Interviewer: The target is an N-acetyltransferase from Paenibacillus.

Target sequence: MNIRLMEERDQDSMIELWLRGSEQAHHFIPMEYWSSKQSEMKNVYLPMSESYVLEIDGHIRGFISIVGSYLAALFIDPEYQSQGYGRKLLDHIKSRQERLELKVYKANEQAVQFYSRHGFKVQQEMLDPDTRQPEYLMEWTKSK

Starting binder: SEVEKLLPALEKLVEILEEKGEYEKAEKFRRNHEILKSAYENGSPKLPALFSYFTRDLNDEVPGAMFQ

Predicted structure:
């Protein structure tokens, strides 16, 4: 298991993982929505992000993406979930940040619970205008 | 370097939004790009605040953070 900075050659694998992760976690949103965001993800968000990939046996099995203090993405290969890899990626980022914020769909109960267990607190509830799904804005602040 | 990442990101986002017909969103980010680019090229003392504000606008368009 290795965590390293994203390279350009990783982006297609990361997009594939992101789409599979979204299909699993966001079943309450039509998959067409996520497919429609592929170009933005590849050409806007990943290139401007600070992203780290988690490699296992030469394959990308997870990644985390930050834009400033915003945690834009955290995905683990569905077959590798519940093994502490999400925490390992998050801890890697927390060592470099004083504060993190994110949005998570309220209906994604697993993600809400994960972030709550890892020190994020709900600050606001809002409606995502694109999907009309309720979202939480969550924030973590380093104690020291 | 962060401004150097944000400028092409905004430009690309405008292009994508226009291709999808999301013209109102595209116009917002086009104006953000123009303002930031001008501030960057002219060495404006307002650049850090503009970068922070426009980064927040861009992040508001990111799909919700996802976990496992």
């Amino acid at each position: 298991m290795n965590i390293r900075l994203m390279e350009e050659r990783d982006q297609d694998s990361m997009i594939e993982l992101w789409l599979r992760g979204s299909e699993q976690a966001h079943h309450f949103i039509p998959m067409e929505y996520w497919s429609s965001k592929q170009s933005e993800m590849k050409n806007v968000y990943l290139p401007m992000s600070e992203s780290y990939v988690l490699e296992i046996d030469g394959h990308i099995r997870g990644f985390i993406s930050i834009v400033g203090s915003y945690l834009a993405a955290l995905f683990i290969d569905p077959e590798y979930q519940s093994q502490g890899y999400g925490r390992k990626l998050l801890d890697h980022i927390k060592s470099r940040q004083e504060r993190l914020e994110l949005k998570v769909y309220k209906a994604n109960e697993q993600a809400v619970q994960f972030y709550s267990r890892h020190g994020f607190k709900v600050q606001q509830e809002m409606l995502d205008p694109d999907t009309r799904q309720p979202e939480y804005l969550m924030e973590w602040t380093k104690s020291k | 370097s962060e401004v150097e990442k944000l400028l092409p990101a905004l430009e690309k986002l405008v292009e994508i939004l226009e291709e999808k017909g999301e013209y109102e969103k595209a116009e917002k980010f086009r104006r953000n790009h123009e303002i930031l680019k001008s501030a960057y090229e002219n060495g404006s003392p307002k650049l850090p605040a503009l970068f922070s504000y426009f980064t927040r606008d861009l992040n508001d368009e990111v799909p919700g953070a996802m976990f496992q």

Designer: All structures and binding outcomes here are computed predictions, not measurements.

Interviewer: The first round puts K12F, E61L and A65L into the binder. What happens?

Designer: The set is predicted to be harmful, so the starting design remains our baseline. Binder Lys12 lies against target Asn43 and Val44, whereas Phe12 keeps only Asn43. Replacing binder Glu61 removes a like charge near target Asp130, but both new leucines merely graze the target. The added hydrophobic surface seems to gain little packing.

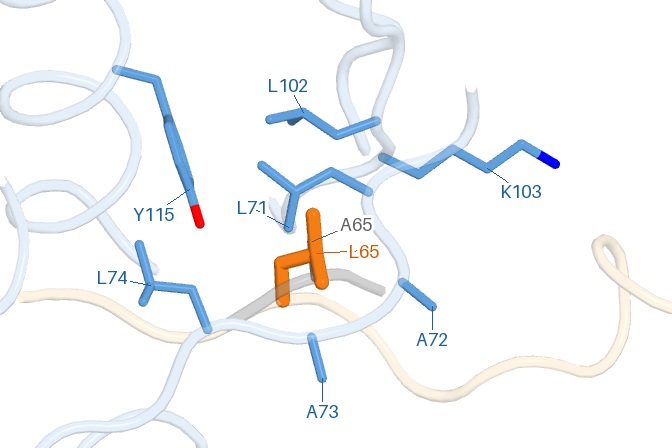
A65L near target Leu71, Ala73 and Tyr115, with the old side chain gray, the new one orange and target residues blue. Only one of the repeated predictions is pictured each time, with dashes for its possible hydrogen bonds; a bond that most other predictions lack is treated as absent in the text.

Interviewer: What about N59A, P63G and M66K?

Designer: They come out as harmless, with no gain, and are not kept. Ala59 retains target Tyr70 but loses Val67, Gly63 gives up most of proline's contact with target Trp34, and Lys66 only brushes the surface, as methionine does. New packing by binder Leu6, Thr55 and Arg56 may compensate.

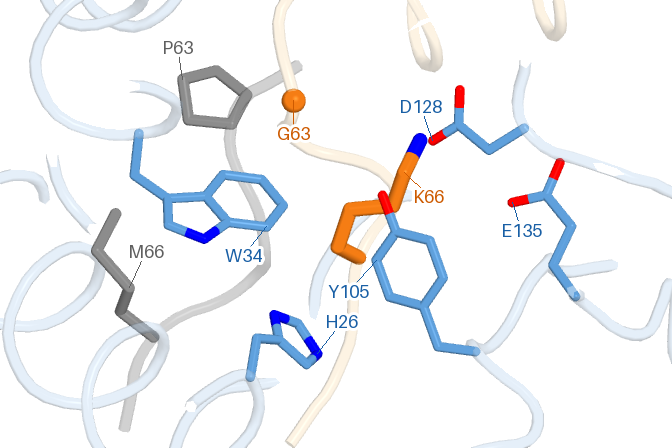
M66K and P63G near target His26 and Trp34, with the old binder laid onto the new pose.

Interviewer: And T55H, D60A and E61M, all in the binder's third helix?

Designer: Harmful, by prediction. The variant cannot be placed reliably, so its contacts are unknown. In the baseline, binder Asp60 forms a salt bridge with target Lys103. Alanine cannot supply that charge, which is one possible cause.

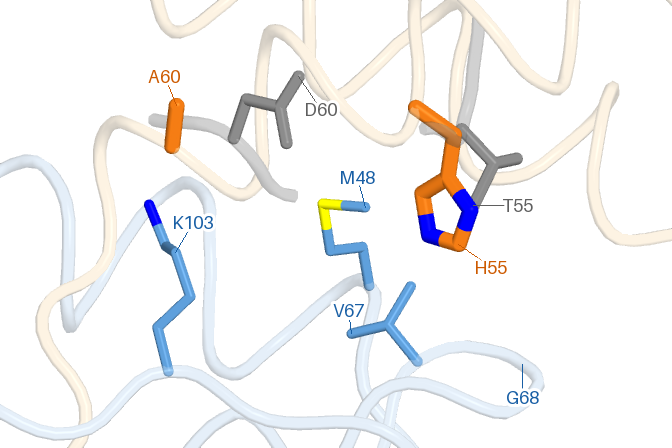
T55H and D60A with target Met48, Val67, Gly68 and Lys103.

Interviewer: How do K20F and F67W fare?

Designer: This pair is predicted to be very harmful, leaving no dependable pose. Binder Lys20 normally pairs with target Glu40 and hydrogen-bonds to the backbone of target Ser36, and a phenyl ring can do neither. Tryptophan also adds bulk where binder Phe67 meets target Tyr115. Either change could be responsible.

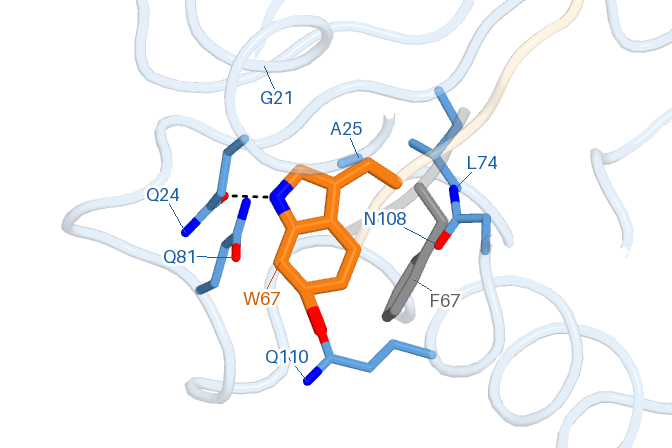
F67W among target Ala25, Leu74, Gln81 and Asn108.

Interviewer: Suppose the binder's tail takes A65K and F67L.

Designer: The prediction is harmless but no better, so the baseline stands. Leu67 loses the ring's packing against target Tyr115 but keeps the backbone hydrogen bond to target Leu74, which needs no aromatic side chain. Position 65, previously without a steady partner, gains a backbone hydrogen bond to target His26.

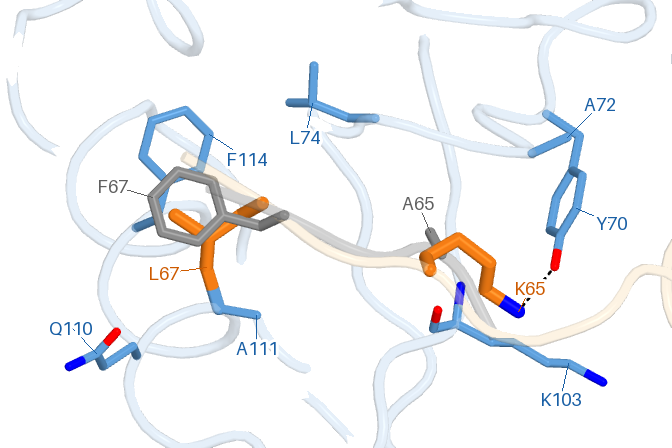
F67L and A65K near target Ala72, Leu74, Lys103 and Phe114.

Interviewer: What comes of L7I with M66G?

Designer: Together they are predicted to be helpful, and both enter the baseline. Position 7 has no lasting target contact before or after, and Gly66, like methionine, only skims the surface. Elsewhere, binder Leu6 gains packing against target Met48, and binder Pro63 against target Trp18. Glycine's flexibility might let the neighbouring residues settle, but its effect is not isolated.

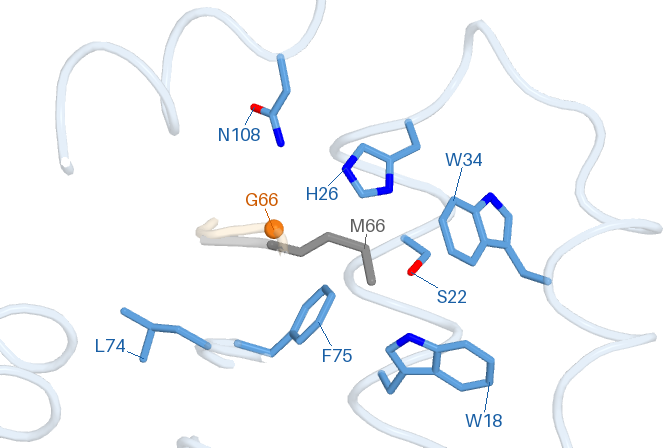
M66G near target Trp18, His26, Leu74 and Phe75.

Interviewer: On that baseline, what do L13I, N59F and G66W do?

Designer: They are predicted to be harmful and are dropped. Ile13 adds target Glu40 to its Val44 contact, Phe59 adds target Tyr45, Met48 and Ala72, and Trp66 rests against target His26 and Phe75. However, binder Pro63 loses target Trp18 and Lys37, and binder Glu61 loses a backbone hydrogen bond to target Tyr45. The larger side chains may make their contacts at their neighbours' expense.

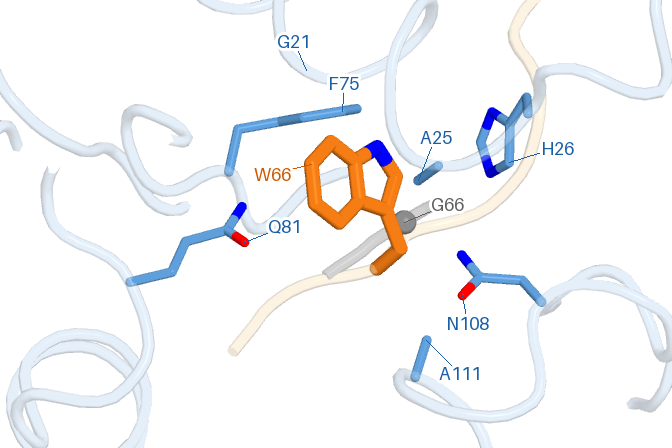
G66W beside target Ala25, His26 and Phe75.

Interviewer: And L13I paired with E61K?

Designer: The predicted effect is strongly harmful. Ile13 again meets target Glu40 and Val44. Lys61 lies against target Asp130, replacing an apparent repulsion, but lacks the backbone hydrogen bond to target Tyr45. The contacts do not explain so large a drop, and a charge reversal that looks attractive clearly guarantees nothing.

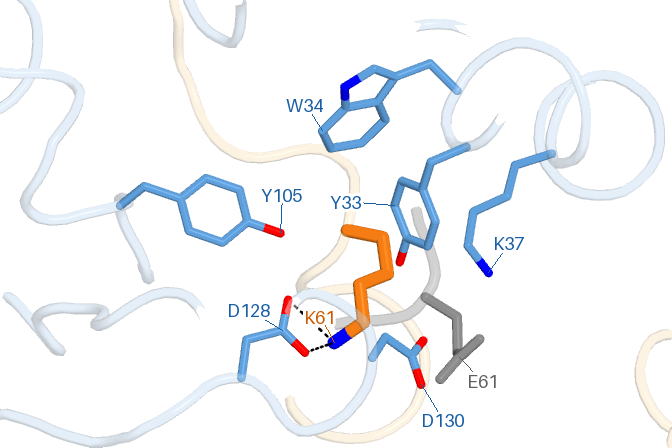
E61K near target Lys37, Asp128 and Asp130, with the old binder laid onto the new pose.

Interviewer: Next come L6F, E61L and V62A.

Designer: That combination is expected to be harmful. Phe6 keeps target Met48 and Ala62 keeps target Tyr45, but Leu61 makes only glancing contacts, without the hydrogen bond to Tyr45. Binder Pro63 also loses target Trp18 and Lys37, suggesting that the end of the third helix sits less well.

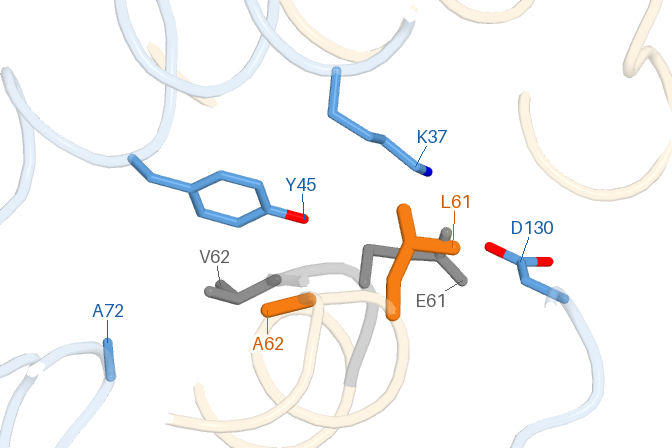
E61L and V62A with target Lys37, Tyr45, Ala72 and Asp130.

Interviewer: How about V62P, P63V and A65H?

Designer: Harmful in the prediction, so the baseline holds. His65 turns alanine's faint contacts into packing and hydrogen bonds, including one to target Tyr115, and Val63 reaches target Met41, Ala72 and Ala73. Yet binder positions 61 and 62 both lose their hold on target Tyr45. Moving proline one place earlier may distort the helix end enough to outweigh the gains.

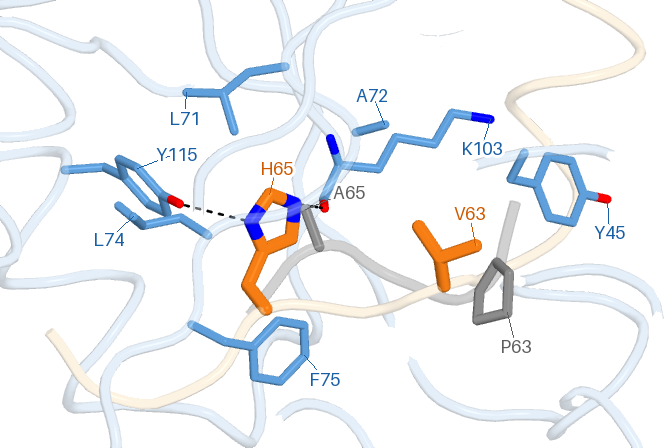
A65H and P63V among target Tyr45, Leu71, Ala72, Lys103 and Tyr115.

Interviewer: What follows from L6K, L13N and L58A?

Designer: They are predicted to be severely harmful, and no trustworthy pose emerges. The three binder leucines cover target Val44, Tyr45 and Met48. Charged, polar or much smaller replacements probably suit that hydrophobic patch poorly, and might also loosen the binder's own fold.

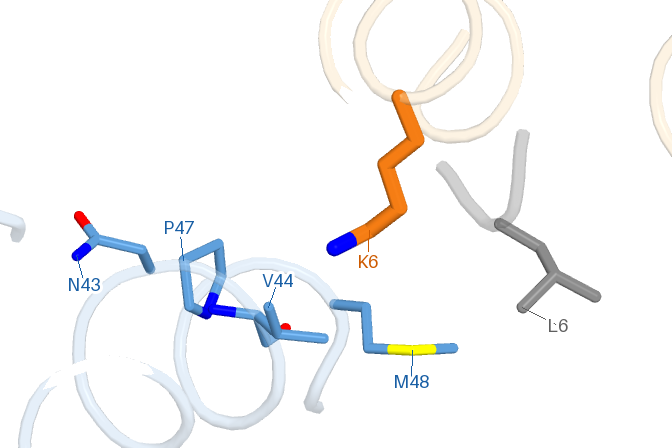
L6K near target Val44, Pro47 and Met48, with the variant laid onto the earlier design's pose.

Interviewer: And A9G, N59T and P63L?

Designer: These are predicted to be very helpful, and all three join the baseline. The pose shifts. Leu63 keeps target Trp18 and Tyr45 while exchanging Trp34 and Lys37 for Met41 and Ala72, a nonpolar setting that suits leucine. Thr59 keeps target Tyr70 and trades Val67 for Tyr45 and Ala72. Gly9 largely lets go of target Met48, while binder Glu2, Phe51 and Thr55 gain contacts around target Val67 and Gly68. Better seating of the third helix is a plausible reason, though the credit belongs to the set.

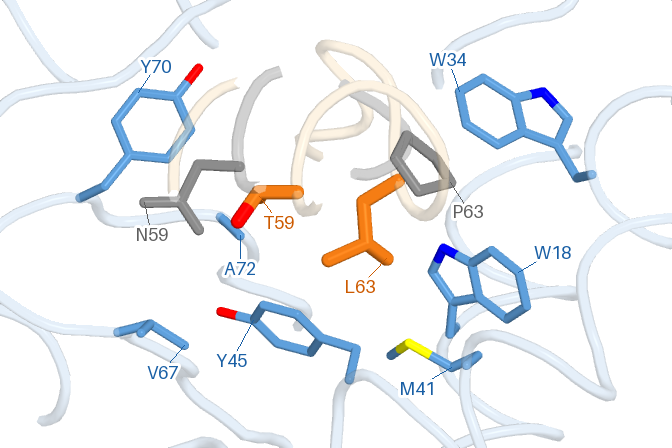
P63L and N59T with target Trp18, Met41, Tyr45, Tyr70 and Ala72.

Interviewer: What do N32Q and S52A bring?

Designer: They are predicted to be harmless, leaving things about level, and are not carried forward. Neither binder position holds a target contact before or after, which fits the result.

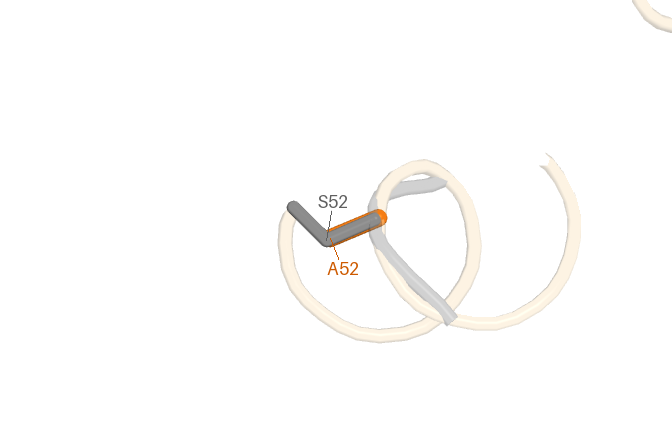
S52A, with no target residue close enough to be drawn.

Interviewer: Then P8A and E18K, in the first helix?

Designer: Again the forecast is harmless, and the baseline is unchanged. Removing a proline and reversing a charge are substantial chemical changes, but neither the old nor the new residues steadily engage the target.

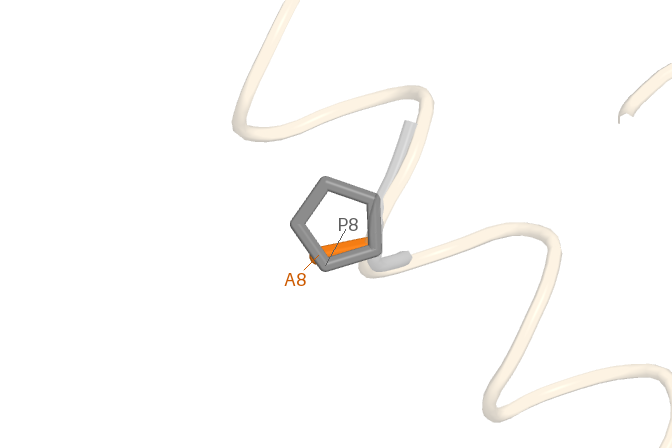
P8A, with no target residue within drawing range.

Interviewer: What about V14A, E34D and K46E?

Designer: This round is predicted to be helpful and becomes the baseline. None of these positions has a stable target partner in either form. Elsewhere, binder Leu13 gains target Glu40 and binder Leu63 loses target Ala72. The contacts offer no clear explanation, though internal packing or overall charge could play a part.

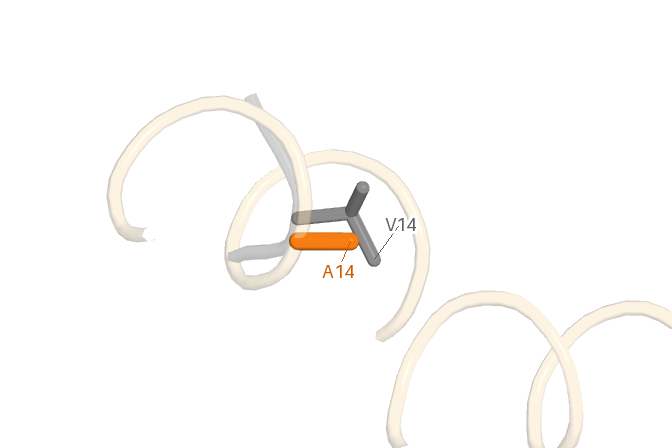
V14A, with no target residue near enough to show.

Interviewer: How does the binder take L13W, K20W and T59I?

Designer: The trio comes out as very harmful, with no reliable placement. Trp20 cannot reproduce lysine's salt bridge to target Glu40, and Trp13 is much larger than the leucine against target Glu40 and Val44. Ile59 replaces a hydroxyl with more hydrocarbon beside target Tyr45 and Tyr70. Their effects cannot be separated.

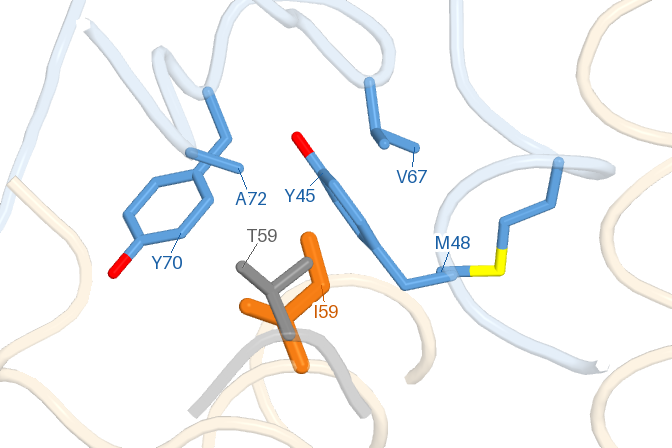
T59I near target Tyr45, Val67, Tyr70 and Ala72.

Interviewer: And L13M, F51M and D60K?

Designer: Strongly harmful, the prediction says. Met13 keeps leucine's partners, but Met51 loses target Gly68. Binder Asp60 hydrogen-bonds to target Tyr70 and pairs with target Lys103, whereas Lys60 forfeits both bonds and brings a like charge near Lys103. Its new salt bridges to target Asp128 and Glu135 apparently do not offset the set's losses.

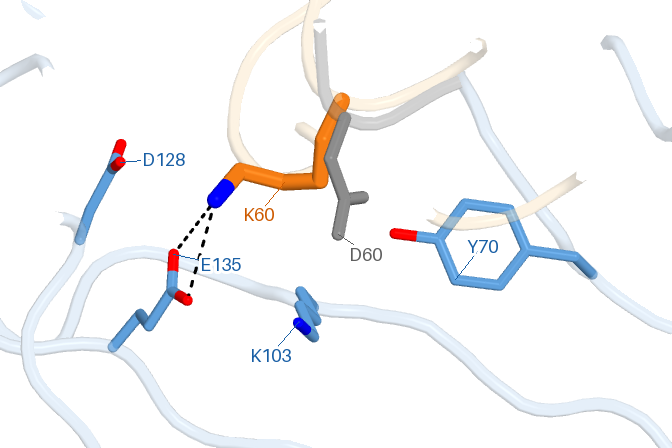
D60K among target Tyr70, Lys103, Asp128 and Glu135.

Interviewer: What happens with K12R, L13F and F51L?

Designer: They are predicted to be very harmful, so the baseline stays. Arg12 adds packing and a hydrogen bond at target Asn43, and Phe13 retains target Glu40 and Val44. But Leu51 loses target Gly68, binder Lys25 loses its salt bridge to target Asp130, and binder Thr59 loses target Tyr45. The substitutions may disturb the fit well beyond their own sites.

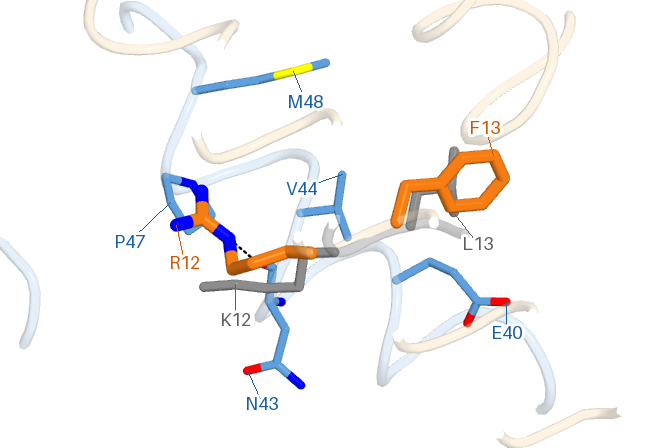
K12R and L13F beside target Glu40, Asn43 and Val44.

Interviewer: Which design is best overall?

Designer: The one carrying L7I, A9G, V14A, E34D, K46E, N59T, P63L and M66G. It is predicted to be far better than the start, and its interface is modelled with confidence.

Final binder: SEVEKLIPGLEKLAEILEEKGEYEKAEKFRRNHDILKSAYENGSPELPALFSYFTRDLTDEVLGAGFQ

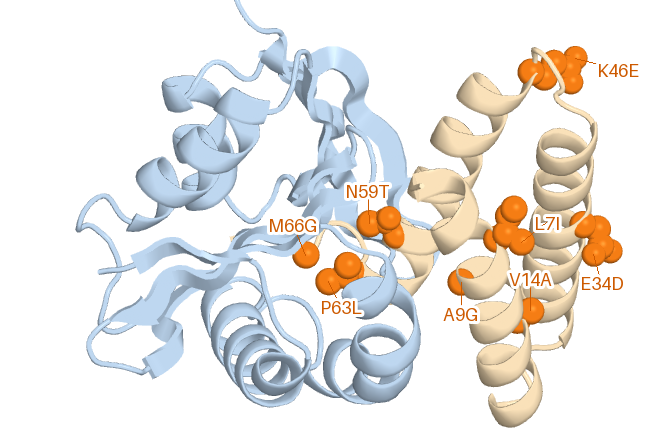
The whole final complex, with the target pale blue, the binder pale orange and side chains that differ from the start as orange spheres.

Interviewer: So what does this target want from a binder?

Designer: The predictions favor moderately sized hydrophobic side chains at the centre. Binder Leu6, Leu13 and Leu58 cover target Val44 and Met48, binder Leu63 meets target Trp18, Met41 and Tyr45, and the compact binder Thr59 fits against target Tyr45, Tyr70 and Ala72.

Around these, they favor complementary charges: binder Lys20, Lys25, Arg56 and Asp60 pair with target Glu40, Asp130, Glu101 and Lys103, respectively. Binder Glu61 pairs with target Lys37 and looks worth keeping despite the nearby Asp130. Binder Phe51 reaches target Gly68, which methionine and leucine miss. In the binder's tail, Gly66 precedes Phe67, which packs against target Leu71, Leu74 and Tyr115, although leucine is tolerated at 67 in the starting design.

The predictions argue against stripping the central leucines or adding large rings simply to gain contacts. Every set that replaces binder Leu13, Lys20, Asp60 or Glu61 fares worse. Because the substitutions always come in groups, these preferences for individual positions remain inferences.